The target was a ubiquitin-like domain-containing protein from Halobacteria, or possibly one domain of it. The binding site was a largely acidic surface of loops, flanked by strands and helical turns.

The target sequence: MGERIHVEGTEVPVESGTTVQQLKERLGRDDGELATYEENGEVKVLGDRDIVADAVPEETNIILTDINT

The starting antibody Fv: VH: QVKLQQSGAEFVKAGASVKLSCKTSGYTFTDRFIHWVKQSPGQGLEWIGEILPGDDSTNYNQKFKGKATLTVDKSSSTAYMHLNSLTSEDSAVYYCTSRNGEDESWGQGTTVTVSS VL: DIELTQSPLSLPVSLGDQASISCTSSQSLFSNKYYSLLHWYLQKPGQSPKLLIYTISTRVSGVPDRFSGSGSGTDFTLKISRVEAADLGIYFCSQEGPKSITFGGGTKLEIK

Folding the sequences together gives this model.
């Protein structure tokens, strides 16, 4: 069983080795959406190559934002 | 502590091939891309390509397709780069790196010297 | 196809000076369908490069707050408010995009 994270408030189980790009594809999201999360009140960016389970702790909420709007 | 230990310097003749190694420790080997980067004397940095050890997927800089081949051995947590048909332009320091987000480590570099 | 141009190529300073390094991309790093992330690296003499700034302005853990990154579109800047001896070396910008990663040509920060 993978780690549990949230994407825009919805719980999504994530297997070890899943990239941010693969997560977007699984969720039907656009390649051009920027993934972010909050850490200590700061907004942090996740790159498409980042491995979700390694880059953020369990229960982290990831936000996807269209950077062109 | 993440550590990338690269193989020793290579002194080879033009036309030969070399296989460089990058042994990793301090993280789950399958959970990060490994990148390879070339630094020529007096030059900047050039990205060669990447491999994700978990599924062996690779992506190469077009300039290095046919020149470089990236592989891994998961049992030893070691990444490899094979360079073929060496010329003097391949003389450089080659680095492996591993990063996830802000957490990035580089190997110490392997110097390849190609003689005619 | 994104090229990064750094300026200046060499930046001689006295300790305690402010330093400013420019990185200009050949096209906007944020476009219609995809984006590139802009990073800064420092390579100290005799060492491997080390990630200094992640995604324009985020200092990597352990990087002093005298380092600051900024910029948008095609123009990016790294500033050092008070240069220390430990800051000497070659600074590279890089872009991380969907198809490739590229680096700027480097800026050597050195003592006058």
């Amino acid at each position: 069983m993978g780690e549990r994270i949230h994407v825009e408030g919805t719980e999504v189980p994530v297997e070890s080795g899943t990239t941010v790009q693969q997560l977007k594809e699984r969720l039907g999201r656009d390649d051009g959406e920027l993934a972010t999360y909050e850490e200590n009140g700061e907004v942090k960016v996740l790159g498409d190559r980042d491995i979700v389970a390694d880059a953020v702790p369990e229960e982290t909420n990831i936000i996807l934002t269209d950077i062109n709007t | 502590q993440v550590k990338l230990q690269q193989s020793g310097a290579e002194f080879v003749k033009a036309g030969a091939s070399v296989k460089l190694s990058c042994k990793t420790s301090g993280y789950t080997f399958t959970d990060r891309f490994i990148h390879w980067v070339k630094q020529s004397p007096g030059q900047g940095l050039e990205w060669i390509g990447e491999i994700l050890p978990g599924d062996d997927s690779t992506n190469y800089n077009q300039k290095f397709k046919g020149k470089a081949t990236l592989t891994v051995d998961k049992s030893s947590s070691t990444a490899y780069m094979h360079l073929n048909s060496l010329t003097s332009e391949d003389s450089a320091v080659y680095y492996c790196t591993s990063r996830n987000g802000e957490d990035e480590s580089w190997g110490q570099g392997t110097t390849v010297t190609v003689s005619s | 196809d994104i090229e990064l141009t750094q300026s200046p190529l060499s930046l001689p300073v006295s300790l305690g000076d402010q330093a400013s390094i420019s990185c200009t991309s050949s096209q906007s790093l944020f476009s219609n369908k995809y984006y590139s992330l802009l990073h800064w690296y420092l390579q100290k003499p005799g060492q491997s490069p080390k990630l200094l700034i992640y995604t324009i302005s985020t200092r990597v853990s352990g990087v002093p707050d005298r380092f600051s990154g900024s910029g948008s579109g095609t123009d990016f800047t790294l500033k050092i408010s008070r240069v220390e001896a430990a800051d000497l070396g070659i600074y590279f910008c890089s872009q991380e995009g969907p198809k490739s990663i590229t680096f700027g040509g480097g800026t050597k920060l050195e003592i006058k």

Numbering ran sequentially along each chain. Antibody residues are marked VH or VL, and unmarked residues belong to the target. All structures were computed, and each outcome came from a prediction of the interface, with no affinity ever measured.

In the starting model, Arg49 lay against VH Phe33, formed salt bridges with VH Glu50 and VL Glu96, and hydrogen-bonded to the backbone of VL Gly97. Asp50 was met by VH Arg99, the VH Gly101 backbone and VL Tyr54, while VH Asn100 engaged Ile51 and Asp54, and VH Glu102 paired with Lys44. VL Tyr35 rested on Gly32, Leu34 and Ile67 and hydrogen-bonded to Asp48. VL Phe30 also leaned on Ile67, and VL Thr55 on Val45. This Fv was the first parent sequence, meaning the best design so far, on which each new design was built and against which it was compared.

The first design, VL Ser31Asp, left predicted affinity essentially unchanged. The serine in CDR-L1 had only grazed Asn68, whereas the aspartate reached it with a backbone hydrogen bond. A bond at the exposed edge of a site competes with water, which may be why it added so little. The edit was not kept.

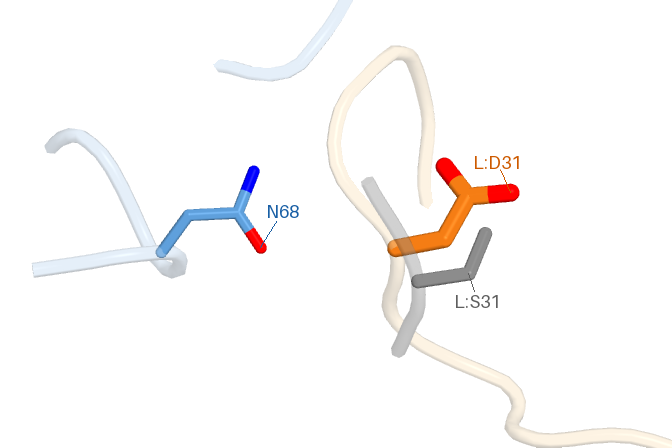
VL Ser31Asp is shown beside Asn68, with the old side chain in gray, the new one in orange and the target in blue. Throughout, dashed lines are the polar contacts of just the one model drawn; the text goes by what most predictions agree on, which may be fewer bonds.

Next door, VL Asn32Asp also made no real difference to predicted affinity. The asparagine's backbone hydrogen bond to Asn68 faded to a faint contact, suggesting that this bond had contributed little. The parent sequence stayed as it was.

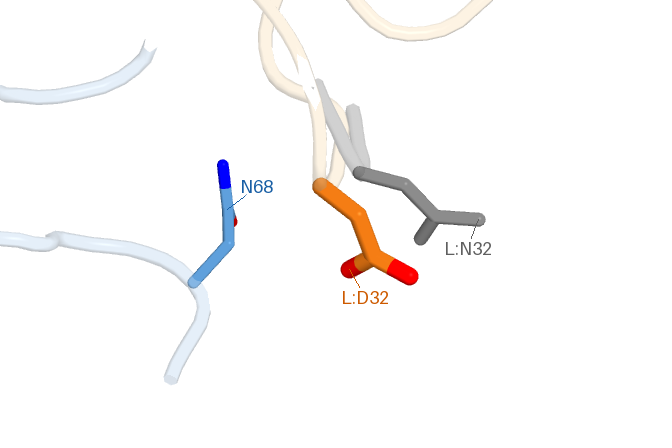
VL Asn32Asp is shown with Asn68.

With VH Glu50Val + VH Glu102Phe + VL Lys33Glu, predicted affinity fell sharply. The glutamates had paired with Arg49 and Lys44, and the lysine had skimmed Gly32 and Asn68. No reliable complex emerged from the modelling. Replacing the partners of basic residues with hydrophobic side chains was a plausible cause, though the edits could not be separated.

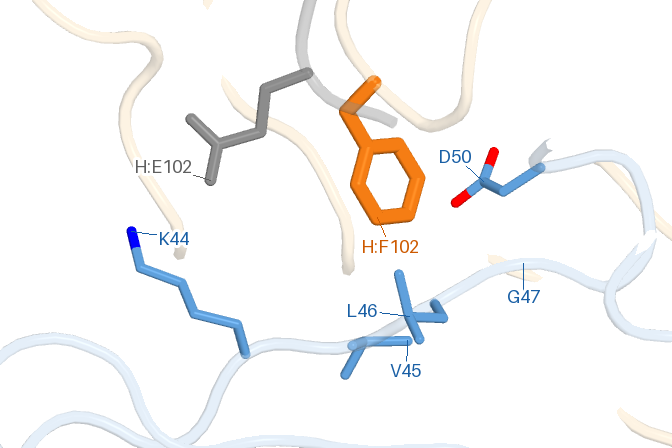
VH Glu102Phe is laid onto the parent's pose, with Lys44, Val45, Leu46, Gly47 and Asp50.

VH Asp31His increased predicted affinity. The aspartate in CDR-H1 had hovered near Ser16, Gly17, Ile51 and Asp54. Histidine settled against Ser16 and Gly17 and hydrogen-bonded to Asp54, while VL Tyr35 gained contact with Glu33 and the VL Pro98 backbone bonded to Arg49. The likely lesson was that a ring able to donate a hydrogen bond suited the neighbourhood of Asp54 better than another negative charge. This became the parent sequence.

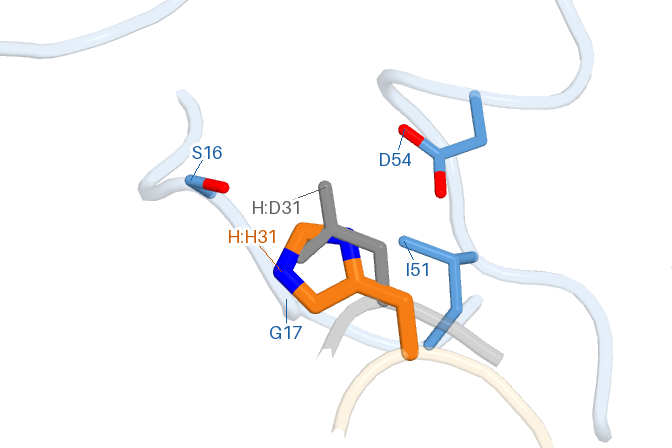
VH Asp31His is shown with Ser16, Gly17, Ile51 and Asp54.

Predicted affinity decreased with VH Leu52Asn + VH Glu102Asp + VL Tyr34Asp. The contact of VH position 52 with Thr19 remained marginal, and shortening VH Glu102 removed what was by then only a light touch on Lys44. VL Asp34 sat near Asp31, where like charges may have repelled. VH Phe33 picked up Thr19, but VH His31 lost its packing against Ser16, and the VL Pro98 bond to Arg49 disappeared.

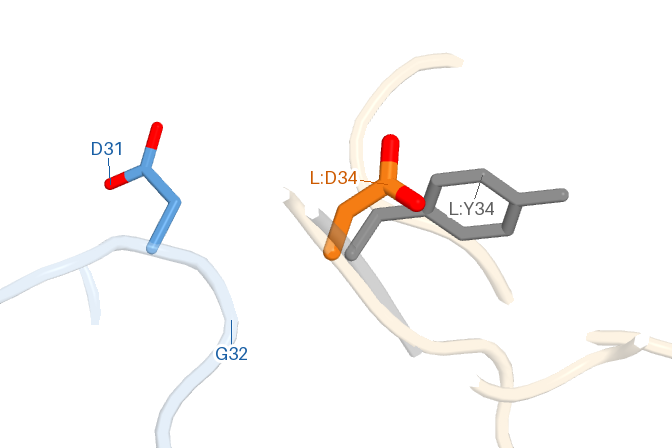
VL Tyr34Asp is shown with Asp31 and Gly32.

VH Phe33Leu + VL Asn32Thr + VL Tyr34Trp brought a large decrease in predicted affinity, and the binding mode became uncertain. Both VL positions had been peripheral, whereas VH Phe33 had lain against Arg49. An aromatic face complements arginine's flat, charged group in a way leucine cannot, although the bulky tryptophan could also have been responsible.

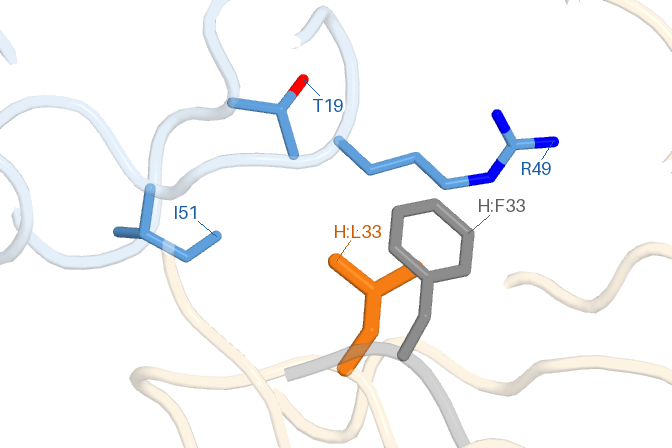
VH Phe33Leu is shown with Thr19, Arg49 and Ile51.

VL Asn32Phe on its own held predicted affinity about level. The asparagine had by now been only loosely near Asp66 and Asn68. The new ring made closer contact with Asn68, but VL Tyr35 let go of Glu33. The parent sequence was retained.

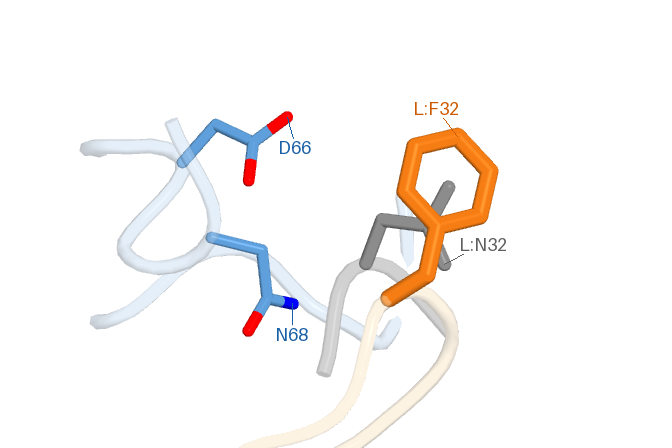
VL Asn32Phe is shown with Asp66 and Asn68.

The combination VH Gly101Val + VL Asn32Phe + VL Lys33Asn raised predicted affinity. In CDR-H3, valine preserved glycine's backbone hydrogen bond to Asp50 and added side-chain contact with Asp50 and Ala55. The VL residues stayed at the fringe, around Gly32 and Asn68, and the VL Tyr35 contact with Glu33 and the VL Pro98 bond to Arg49 were lost. Since the phenylalanine had been neutral alone, filling space with valine was an attractive explanation, but VL Asn33 may have contributed. All three edits were carried forward.

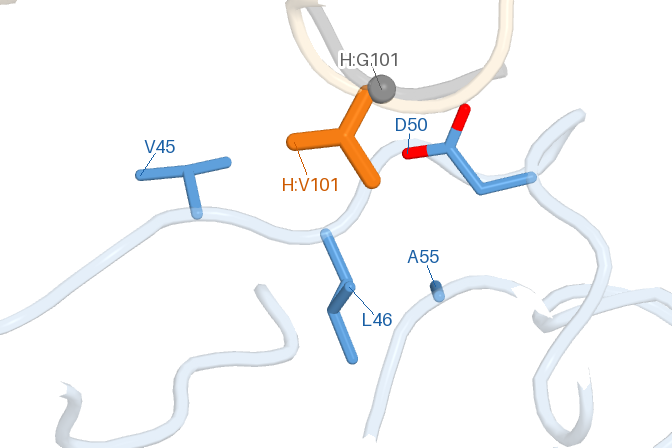
VH Gly101Val is shown with Val45, Leu46, Asp50 and Ala55.

Predicted affinity increased with VL Tyr34Ile. Tyrosine had just brushed Gly32, and isoleucine brushed Gly32 and Ile67. The clearer changes were elsewhere: VH Asn100 regained its packing and hydrogen bond to the Ile51 backbone, and VL Pro98 bonded to Arg49 again. Some contacts loosened, including VH His31 against Asp54, VH Glu50 against Arg49 and a VL Tyr54 bond to Val45. The smaller, branched residue may have let the whole Fv seat better. This design took over as the parent sequence.

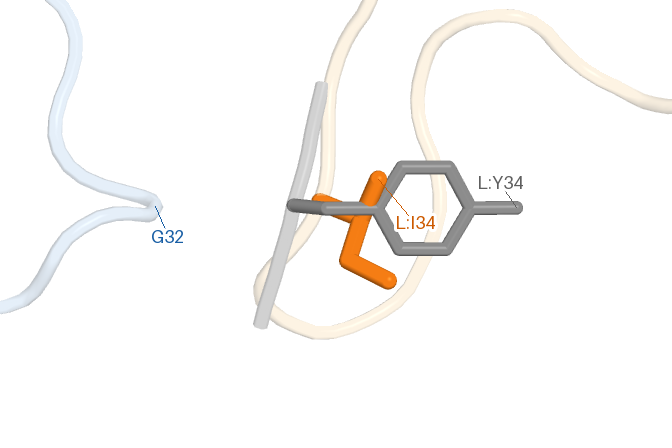
VL Tyr34Ile is shown with Gly32.

VL Phe32Lys lowered predicted affinity. Both residues made only glancing contact with Asn68, so the local contacts did not explain the result. Farther away, VH Asn100 lost its hold on Ile51, while VH His31 moved against Ile51 and Asp54. An added positive charge was evidently no guarantee of improvement on this acidic target.

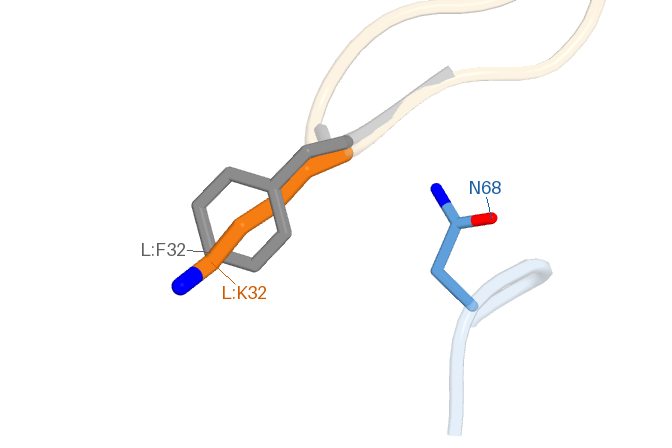
VL Phe32Lys is shown with Asn68.

For VH His31Asn + VH Leu52Tyr + VH Val101Gly, predicted affinity went down. Asparagine kept a hydrogen bond to Ser16 but gave up histidine's packing and its bond to Asp54, and glycine surrendered valine's side-chain contacts with Asp50 and Ala55. Tyrosine, replacing a loosely placed leucine, lay against Thr19 and Ile51 and bonded to the Gly17 backbone. The salt bridges from VH Arg99 to Asp50 and VH Glu102 to Lys44 also returned, as did the VL Tyr54 bond to Asp50. These gains apparently could not offset the losses.

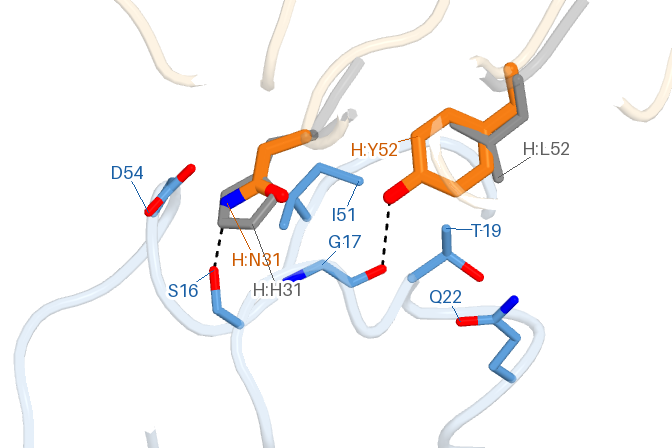
VH His31Asn and VH Leu52Tyr are shown with Ser16, Gly17, Thr19, Gln22, Ile51 and Asp54.

VL Ile34Asp + VL Thr55Val + VL Lys99Gln caused a steep drop in predicted affinity, leaving no dependable model of the complex. The threonine had rested on Val45, the lysine had been marginally near Arg49, and the isoleucine had bordered Gly32 and Ile67. Aspartate at VL position 34 had now appeared in two unfavorable designs, consistent with repulsion by the acidic loop nearby, though it was never tested alone.

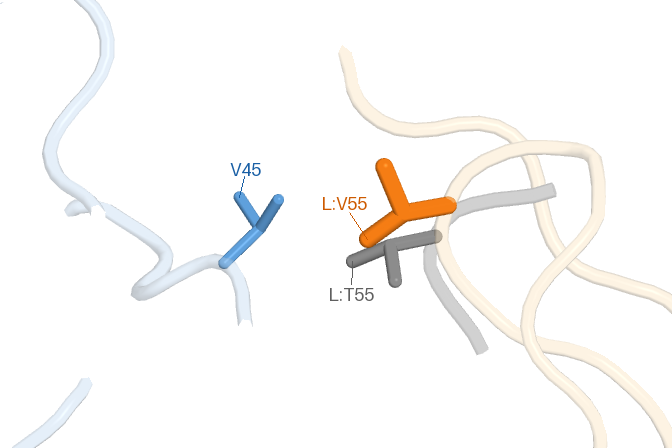
VL Thr55Val is shown with Val45.

Predicted affinity decreased greatly with VL Phe32Ala + VL Asn33Gly + VL Gly97Leu. The shortened CDR-L1 residues lost their light contacts with Asn68 and Gly32, while leucine retained the backbone bond to Arg49. The Fv shifted, bringing VH Asp55 to Gln22 and moving VL Tyr35 from Gly32, Asp48 and Ile67 over to Val43 and Val45. Either a looser CDR-L1 or a crowded CDR-L3 could have displaced it.

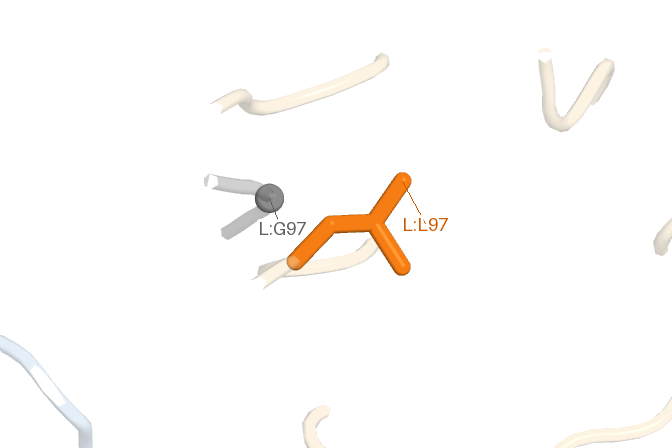
VL Gly97Leu is shown, with no target residue close enough to be drawn.

VH Asp55Asn + VH Val101Ala + VL Phe32Trp reduced predicted affinity substantially. Where the aspartate had only approached Gln22, asparagine bonded to it and to the Gly17 backbone. Alanine, however, kept none of valine's contacts with Asp50 and Ala55, and tryptophan merely skimmed Ile67 in place of Asn68. The Fv had moved, with VH His31 leaving Ser16 and Gly17 and VH Asn100 losing its bond to Ile51. New contacts around Thr19 and Gln22 seemed poor compensation.

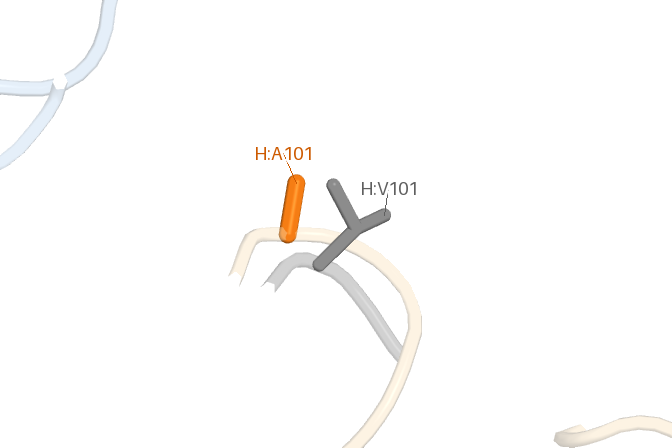
VH Val101Ala is shown with the parent laid onto the new pose, and no target residue is close enough to be drawn.

With VH His31Asp + VL Phe30Leu + VL Tyr35Phe, predicted affinity was far lower, and the Fv could not be placed with any certainty. The first edit reversed a substitution that had been favorable alone. The others removed an aromatic ring from Ile67 and the tyrosine hydroxyl that had presumably supplied the bond to Asp48. Each could have contributed.

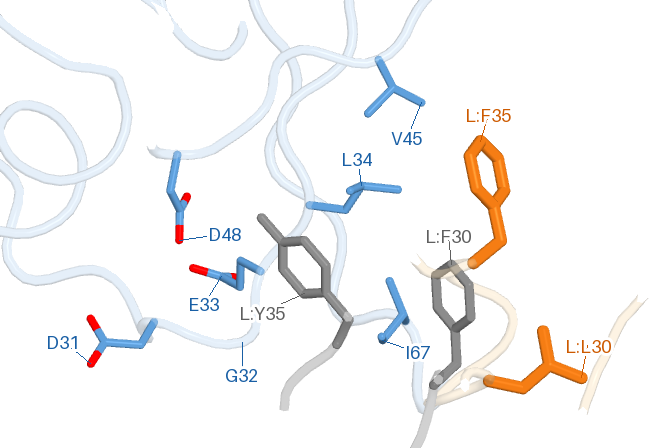
VL Tyr35Phe and VL Phe30Leu are laid onto the parent's pose, with Asp31, Gly32, Glu33, Leu34, Val45, Asp48 and Ile67.

The single edit VL Gly97Ser produced a large decrease in predicted affinity. The backbone bond to Arg49 survived, VL Tyr35 gained Glu33, and VH Asn100 lost its packing against Ile51, changes too modest to explain the drop. Glycine can adopt backbone angles that other residues resist, so CDR-L3 may have needed that freedom. This would also fit the earlier design with leucine here.

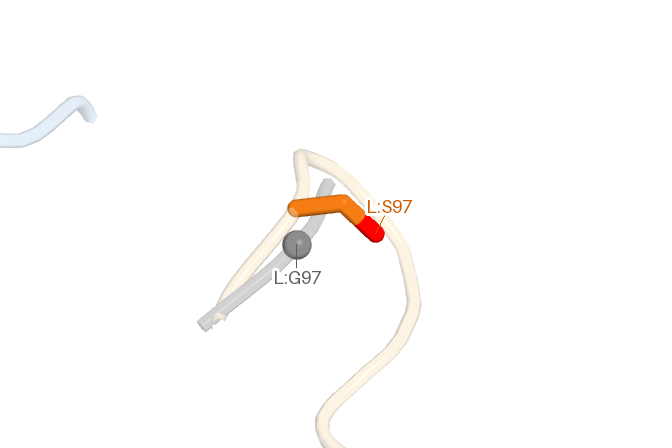
VL Gly97Ser is shown, with no target residue close enough to be drawn.

VH Leu52Phe + VH Gly54Gln + VL Pro98Ser increased predicted affinity. In CDR-H2, phenylalanine turned leucine's faint contact with Thr19 into firm packing. Glutamine reached out from a position that had made no consistent contact and hydrogen-bonded to Gln22 and the Gly17 backbone. Serine maintained proline's backbone bond to Arg49. The gain probably came from widening the interface while preserving its center, though no edit was isolated. This became the parent sequence.

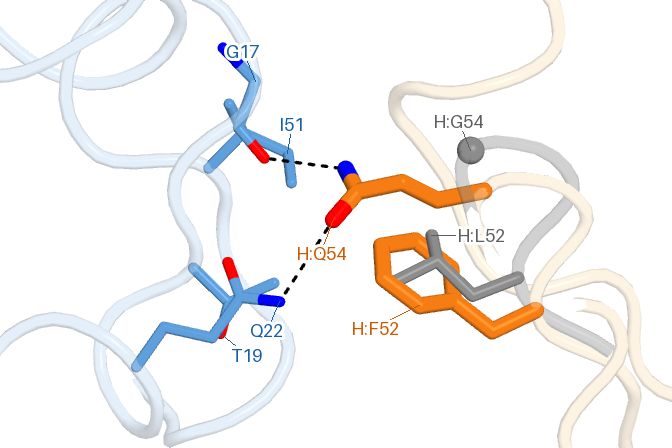
VH Leu52Phe and VH Gly54Gln are shown with Gly17, Thr19, Gln22 and Ile51.

Predicted affinity dropped heavily with VL Asn33His + VL Tyr35Trp + VL Glu96Tyr, and no trustworthy binding mode was found. The asparagine had been peripheral, but VL Tyr35 had fitted among Gly32, Leu34 and Ile67 while bonding to Asp48, and VL Glu96 had paired with Arg49. A larger ring without the hydroxyl and the loss of that charge were both reasonable suspects.

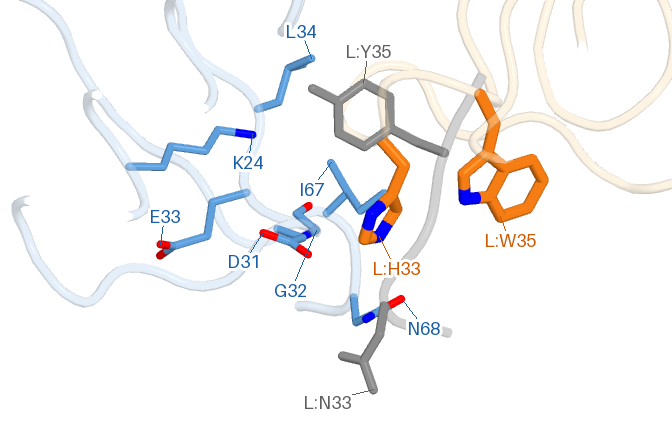
VL Tyr35Trp and VL Asn33His are laid onto the parent's pose, with Lys24, Asp31, Gly32, Glu33, Leu34, Ile67 and Asn68.

The best design overall therefore carried VH Asp31His + VH Leu52Phe + VH Gly54Gln + VH Gly101Val + VL Asn32Phe + VL Lys33Asn + VL Tyr34Ile + VL Pro98Ser. Its predicted affinity was far above that of the starting Fv, and its interface was modelled with confidence.

Its sequence: VH: QVKLQQSGAEFVKAGASVKLSCKTSGYTFTHRFIHWVKQSPGQGLEWIGEIFPQDDSTNYNQKFKGKATLTVDKSSSTAYMHLNSLTSEDSAVYYCTSRNVEDESWGQGTTVTVSS VL: DIELTQSPLSLPVSLGDQASISCTSSQSLFSFNIYSLLHWYLQKPGQSPKLLIYTISTRVSGVPDRFSGSGSGTDFTLKISRVEAADLGIYFCSQEGSKSITFGGGTKLEIK

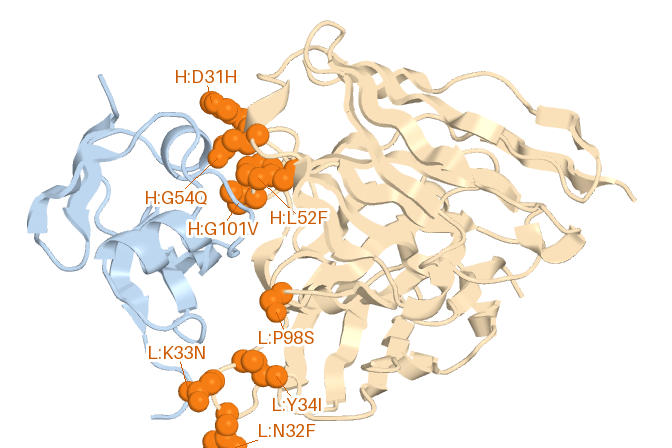
The whole final complex is shown with the target in pale blue, the binder in pale orange and the side chains that differ from the start as orange spheres.

Taken together, the predictions favored a binder that surrounded Arg49 with an aromatic ring at VH 33, acids at VH 50 and VL 96, and backbone hydrogen bonds from VL 97 and 98, with glycine at VL 97. They favored tyrosine at VL 35 for Asp48 and the Leu34 and Ile67 patch, supported by VL Phe30, with VL Thr55 on Val45. Along the rest of the site they preferred histidine at VH 31 for Ser16, Gly17 and Asp54, asparagine at VH 100 for Ile51, and a small branched hydrophobe at VH 101 for Asp50 and Ala55. An aromatic at VH 52 and an amide at VH 54 extended the interface to Thr19 and Gln22, and isoleucine was preferred to tyrosine at VL 34.

Single edits supported the choices at VH 31, VL 34 and VL 97, while the others rested on modelled contacts and combined edits. The predictions argued against acids facing Asp54 or the Asp31 loop, lysine at VL 32, even a small side chain at VL 97, and any gain at the rim that came at the expense of the contacts around Arg49, Asp50, Ile51 and Asp48.